# Design review of a nanobody against a CRP-like cAMP-binding protein

The surface covered by the binder lay toward the C-terminus of a CRP-like cAMP-binding protein from Flavobacteriales. It comprised a helix bearing both charged and nonpolar side chains, the loop leading into it, and the end of the last helix with its short tail.

Target sequence: MYETLFKTFEQLIVLSNEERQIITEIFKPFDMKKGEYFSEMGKPNKRVGFLVEGLVYYYVLKGDHEAITDFTKEGEFVSEYHTFINQTKSTQCIKAIENCKFLIMDYSAIQRLYNEIKEGNKFGRMILEQRFGIVVNQLLSLYMHTPVERYLFFVKNYPDLVQRVPQYLIAAFIGVKPQSLSRIRKRIIHTD

Starting nanobody: DVQLVESGGGVVQPGGSLRLSCVASGYTLFYLNMGWYRQAPGKEREKVAHINVLGLTTYADSAKGRFTISRDESKNTVYLQMNSLRPEDTAAYYCRAFRVTDDKKYWGQGTLVTVSS

All structures and outcomes were computed rather than measured, so the predicted effects on binding may be mistaken. Each variant was built on and compared with the reference, the best design up to that point. Numbering is sequential along each chain and follows no antibody scheme.

## CDR3 and CDR1

The first variant, F30M with V100P and D103Y, ranked worse than the starting nanobody, which remained the reference. Neither could be placed reliably on the target, so no contacts explained the difference.

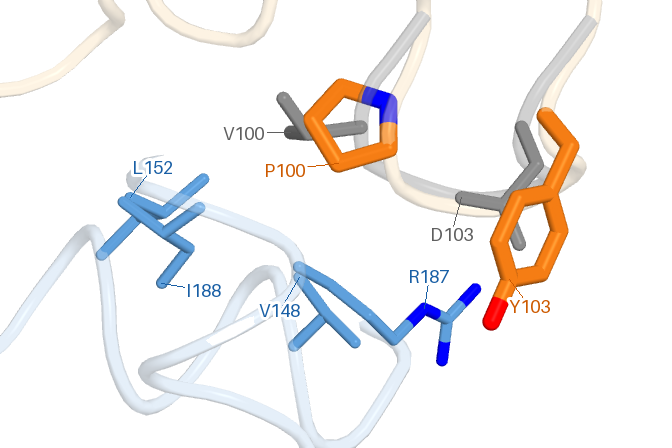
V100P and D103Y near target Val148, Leu152, Arg187 and Ile188, with old side chains gray, new ones orange and target residues blue. Dashes in these pictures mark polar contacts in a single prediction; the text follows the consensus of the predictions, so the two can differ.

F98L with V100M was also disfavored by the calculation. The binder's position remained uncertain, and neither substitution was kept.

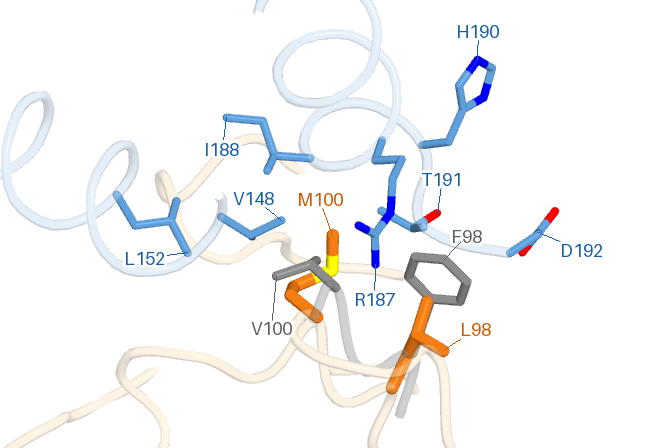
F98L and V100M near target Leu152, Arg187 and His190.

Y31I, F98L and D103L together came out ahead in the prediction and became the reference. A defined pose emerged: binder Ile31 lay against target Glu149, Leu98 against His190, and Leu103 against Arg187 and His190. Leucine can cover the nonpolar stem of an arginine, which may have helped, although no substitution was isolated.

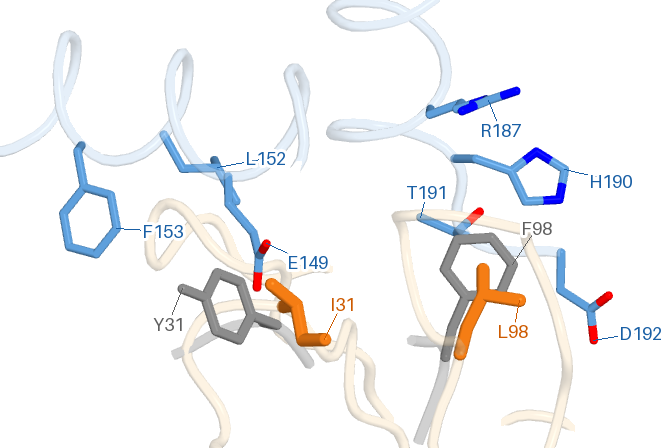
Y31I and F98L near target Glu149, Arg187 and His190.

I31F with T101A ranked about the same and was not adopted. The larger Phe31 reached beyond target Glu149 to His145 and Leu152, while Ala101 kept the backbone hydrogen bond to target Arg187 but lost Val148. Losses elsewhere, including the salt bridge from binder Arg96 to target Asp192, may have offset the gains.

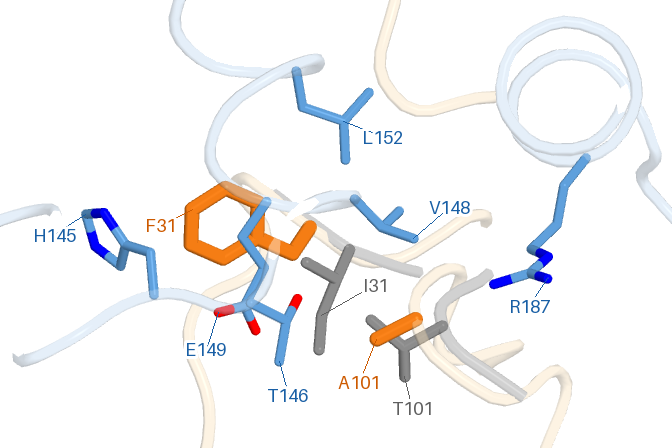
I31F and T101A near target His145, Val148, Glu149 and Arg187.

## The loops around target Ile188

The variant carrying L54Y, R96K and V100R was predicted to bind far worse and had no reliable placement. In the reference, binder Leu54 rested on target Ile188, and binder Arg96 bonded to Thr191 and Asp192 in the tail. An arginine at position 100, near target Arg187, might have introduced repulsion.

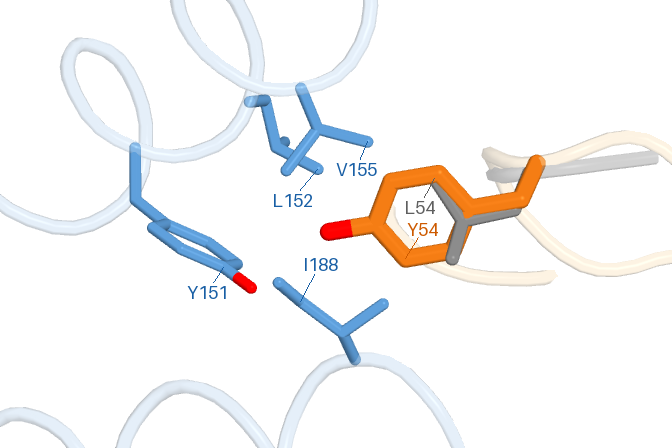
L54Y overlaid on the reference pose, near target Tyr151, Val155 and Ile188.

With N33S, L98I and V100P, the modelled interface deteriorated, and the pose became uncertain. Binder Asn33 had hydrogen-bonded to the target backbone at Ile188 and His190. Serine may have been too short to do so, and proline may have restricted CDR3.

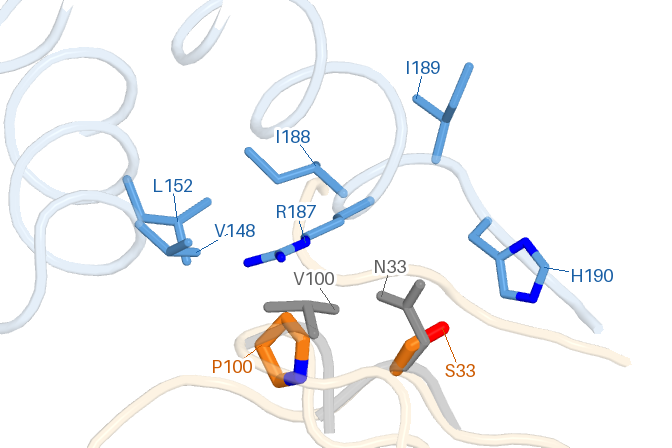
N33S and V100P overlaid on the reference pose, near target Arg187, Ile188 and His190.

F30W, N52D, L54D and V100I came out far behind in the prediction, without a dependable pose. Binder Phe30 had lain along target Glu149, Leu152, Phe153 and Lys156, where tryptophan perhaps fitted poorly. Replacing Leu54 with aspartate also put a charge where a nonpolar side chain had met target Ile188.

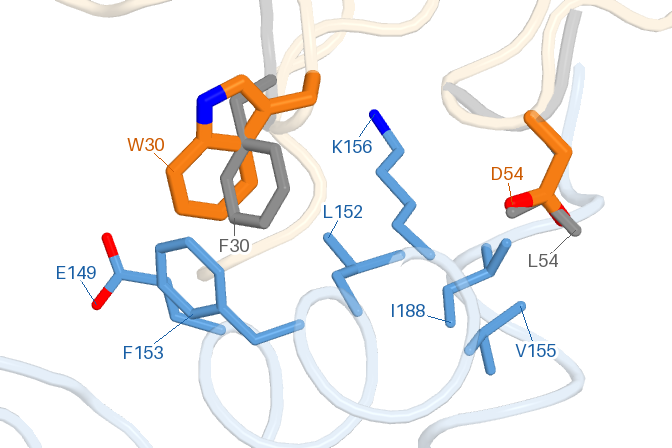
F30W and L54D overlaid on the reference pose, near target Phe153, Lys156 and Ile188.

## The Glu149 helix and Arg187 on the target

The combination of T28P, L29I, I31F and V100M ranked better and became the reference. Binder Val100 had only grazed the target, whereas Met100 packed against Arg187 and Thr191 and made a backbone hydrogen bond to Arg187. Phe31 again spanned target His145, Glu149 and Leu152, while positions 28 and 29 made no lasting contact. Binder Tyr27 gained a hydrogen bond to target Glu149, and framework Lys47 a salt bridge to target Asp192. Both I31F and V100M had appeared in discarded variants, so their value probably depended on context.

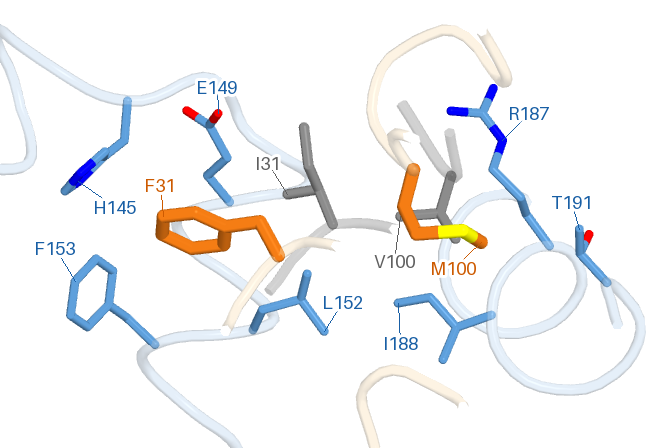
I31F and V100M near target His145, Glu149, Arg187 and Thr191.

The calculation strongly disfavored F31R, H50F, T58A and M100Y together, and no clear pose remained. Binder His50 and Thr58 had hydrogen-bonded to target Asp192, which phenylalanine and alanine side chains cannot do. Disturbing the packing of binder Phe31 and Met100 could have mattered as much.

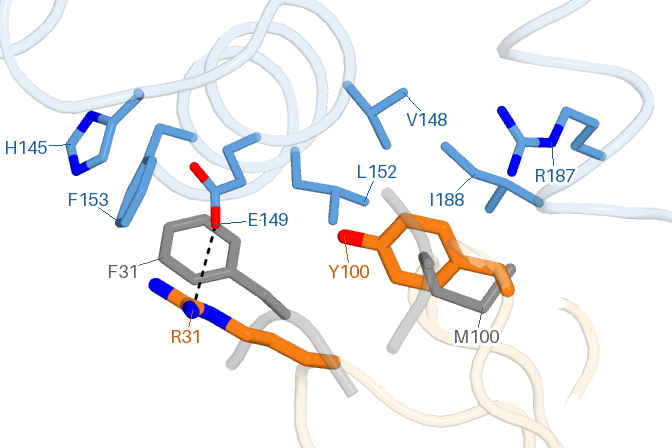
F31R and M100Y near target His145, Glu149, Leu152 and Arg187.

F30M with T101A was predicted to bind better, and both were carried forward. Met30 touched target Phe153 and Lys156, as phenylalanine had. Ala101 stayed against target Thr146 and Glu149 but lost the backbone hydrogen bond to Arg187. These contacts did not explain the gain.

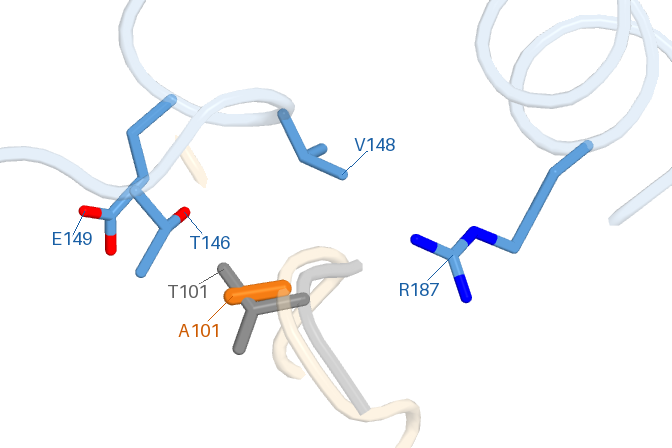
T101A near target Thr146, Val148, Glu149 and Arg187.

Against this new reference, M30Q, L54M and L103I ranked far worse. Gln30 lost target Phe153 and only brushed Leu152 and Lys156. Met54 kept target Ile188 and added Val155, and Ile103 stayed on target Arg187. The loss of nonpolar packing at position 30 was therefore the most plausible cause.

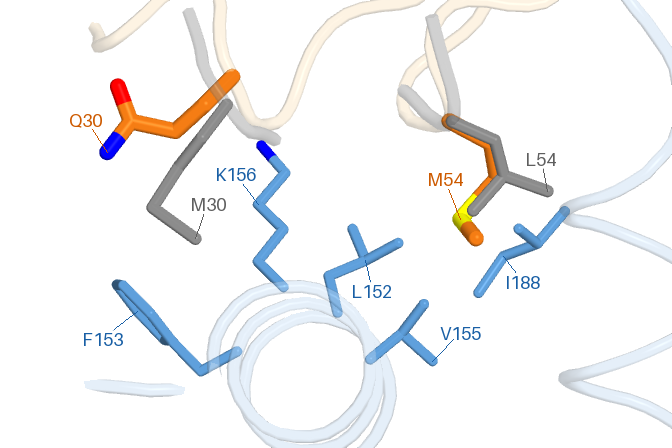
M30Q and L54M near target Phe153, Val155, Lys156 and Ile188.

## The target's tail and the adjoining helix surfaces

The modelled interface deteriorated sharply with N33I, M100V, A101S and L103V, and the binder could no longer be placed with confidence. Isoleucine lacked the amide with which Asn33 could bond to the backbone of target Thr191. The shorter valines probably also gave up reach toward target Arg187.

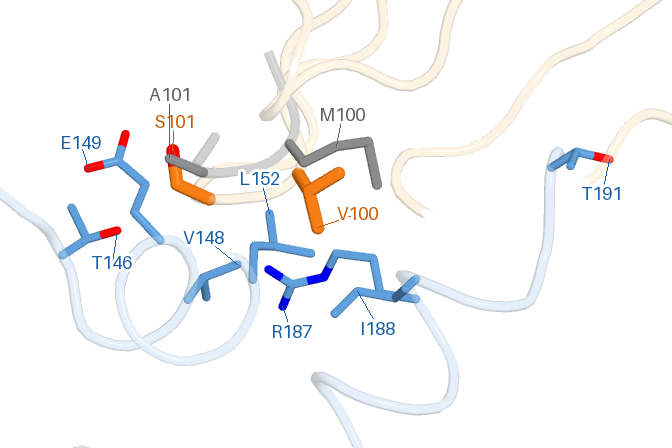
M100V and A101S near target Thr146, Glu149, Arg187 and Thr191.

N33S with M100P fell far behind in the prediction. Ser33 only skimmed the tail, losing the hydrogen bond to target Thr191. Pro100 made a backbone hydrogen bond to target Arg187 but lacked methionine's packing against Arg187, Ile188 and Thr191. Binder Lys47 and Arg96 also lost their bonds to Asp192, suggesting a wider loosening of the tail.

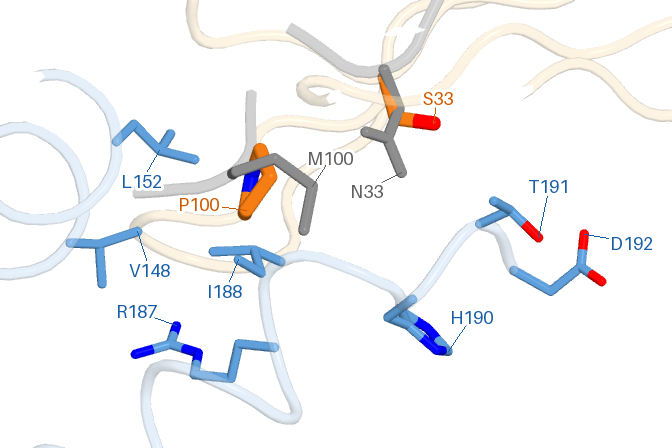
N33S and M100P near target Arg187, Thr191 and Asp192.

Pairing R96Y with A101I gave a variant predicted to bind far worse, with no trustworthy pose. Binder Arg96 had hydrogen-bonded to the backbone of target Asp192, and Ala101 had sat against target Thr146 and Glu149. Either losing that bond or crowding the alanine's site could have been responsible.

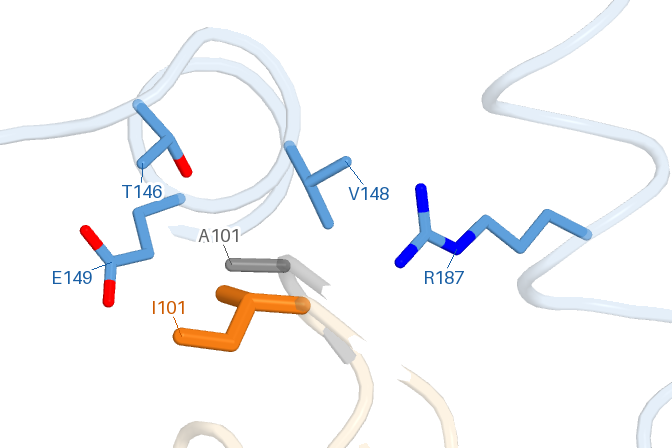
A101I near target Thr146, Val148, Glu149 and Arg187.

V53G, L54Y, L98F and L103Q were strongly disfavored by the calculation. Gly53 exchanged packing on target Leu152 for a backbone hydrogen bond with Ile188. Tyr54 spread over target Tyr151, Val155, Ile188 and Ile189, Phe98 met His190, and Gln103 stayed on Arg187. However, binder Asn33 lost its bond to target Thr191, and Lys47 and His50 lost theirs to target Asp192. The added contacts apparently did not compensate.

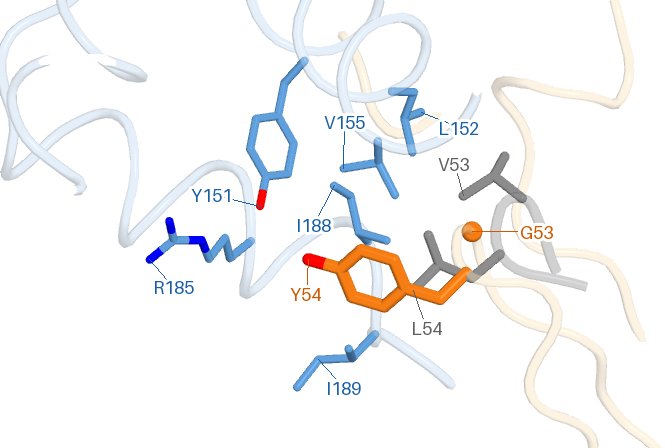
V53G and L54Y near target Tyr151, Leu152, Val155 and Ile188.

A variant with Y27K, N33R, T58D and L103I ranked far worse. Lys27 formed a salt bridge with target Glu149, and Arg33 bonded to the target backbone at Arg187 and His190. Yet binder Lys47, His50 and Arg96 all lost their bonds to target Asp192. The long arginine may have displaced the tail, or the new Asp58 may have repelled it.

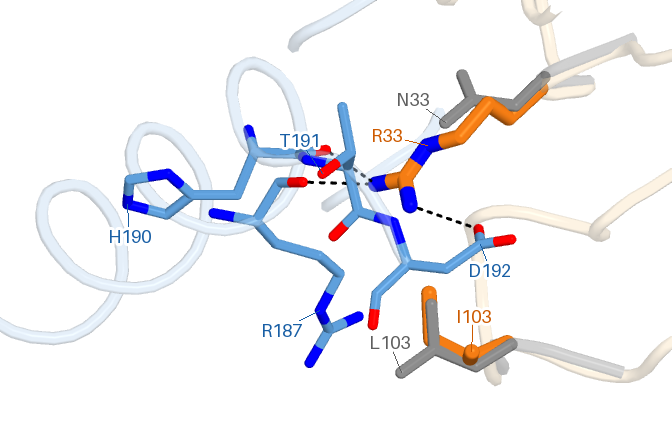
N33R and L103I near target Arg187, His190, Thr191 and Asp192.

V53W with M100Q came out far behind in the prediction. Trp53 extended from target Leu152 to Val155 and Ile188, while binder Leu54 lost its contact with Ile188. Gln100 touched target Leu152 and Ile188 but left Arg187 and Thr191. Binder Arg96 gained a salt bridge to target Asp192, but Asn33 and Lys47 lost their bonds to the tail, which seemed a poor exchange.

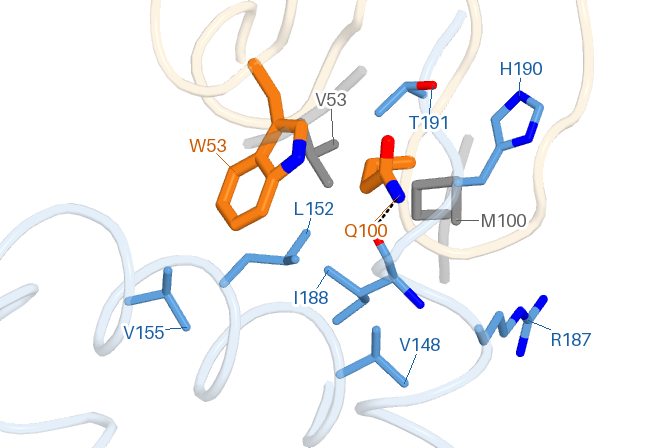
V53W and M100Q near target Leu152, Val155, Arg187 and Ile188.

## The interface as a whole

The best design overall was the reference established by F30M and T101A. It differed from the start by T28P, L29I, F30M, Y31F, F98L, V100M, T101A and D103L, and it ranked far better, although confidence in its predicted interface was only moderate.

Final nanobody: DVQLVESGGGVVQPGGSLRLSCVASGYPIMFLNMGWYRQAPGKEREKVAHINVLGLTTYADSAKGRFTISRDESKNTVYLQMNSLRPEDTAAYYCRALRMADLKKYWGQGTLVTVSS

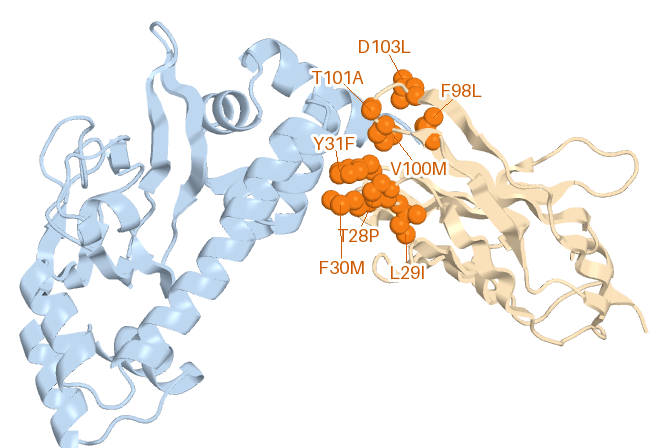
The final complex, with the target pale blue, the binder pale orange and side chains that differ from the start as orange spheres.

Along the target's Glu149 helix, the predictions favored mostly nonpolar cover. Binder Phe31 lay over target His145, Glu149 and Leu152, Met30 over Phe153 and Lys156, and the small Ala101 beside Thr146. Polar links ran from binder Tyr27 to target Glu149 and from framework Glu73 to target Lys156. Medium-sized hydrophobic side chains completed the patch, with binder Val53 on target Leu152, Leu54 on Ile188, and Met100 and Leu103 on Arg187.

At the tail, the predictions favored hydrogen-bond donors and positive charge: binder Asn33 for the backbone of target Thr191, and binder Lys47, His50 and Arg96 around target Asp192. They disfavored variants that broke this network, even when new contacts formed elsewhere. They also disfavored those with glutamine at binder position 30, bulky aromatics at 53 or 54, added acids in CDR2, or proline at 100. Because substitutions always came in groups, each of these preferences remained an inference.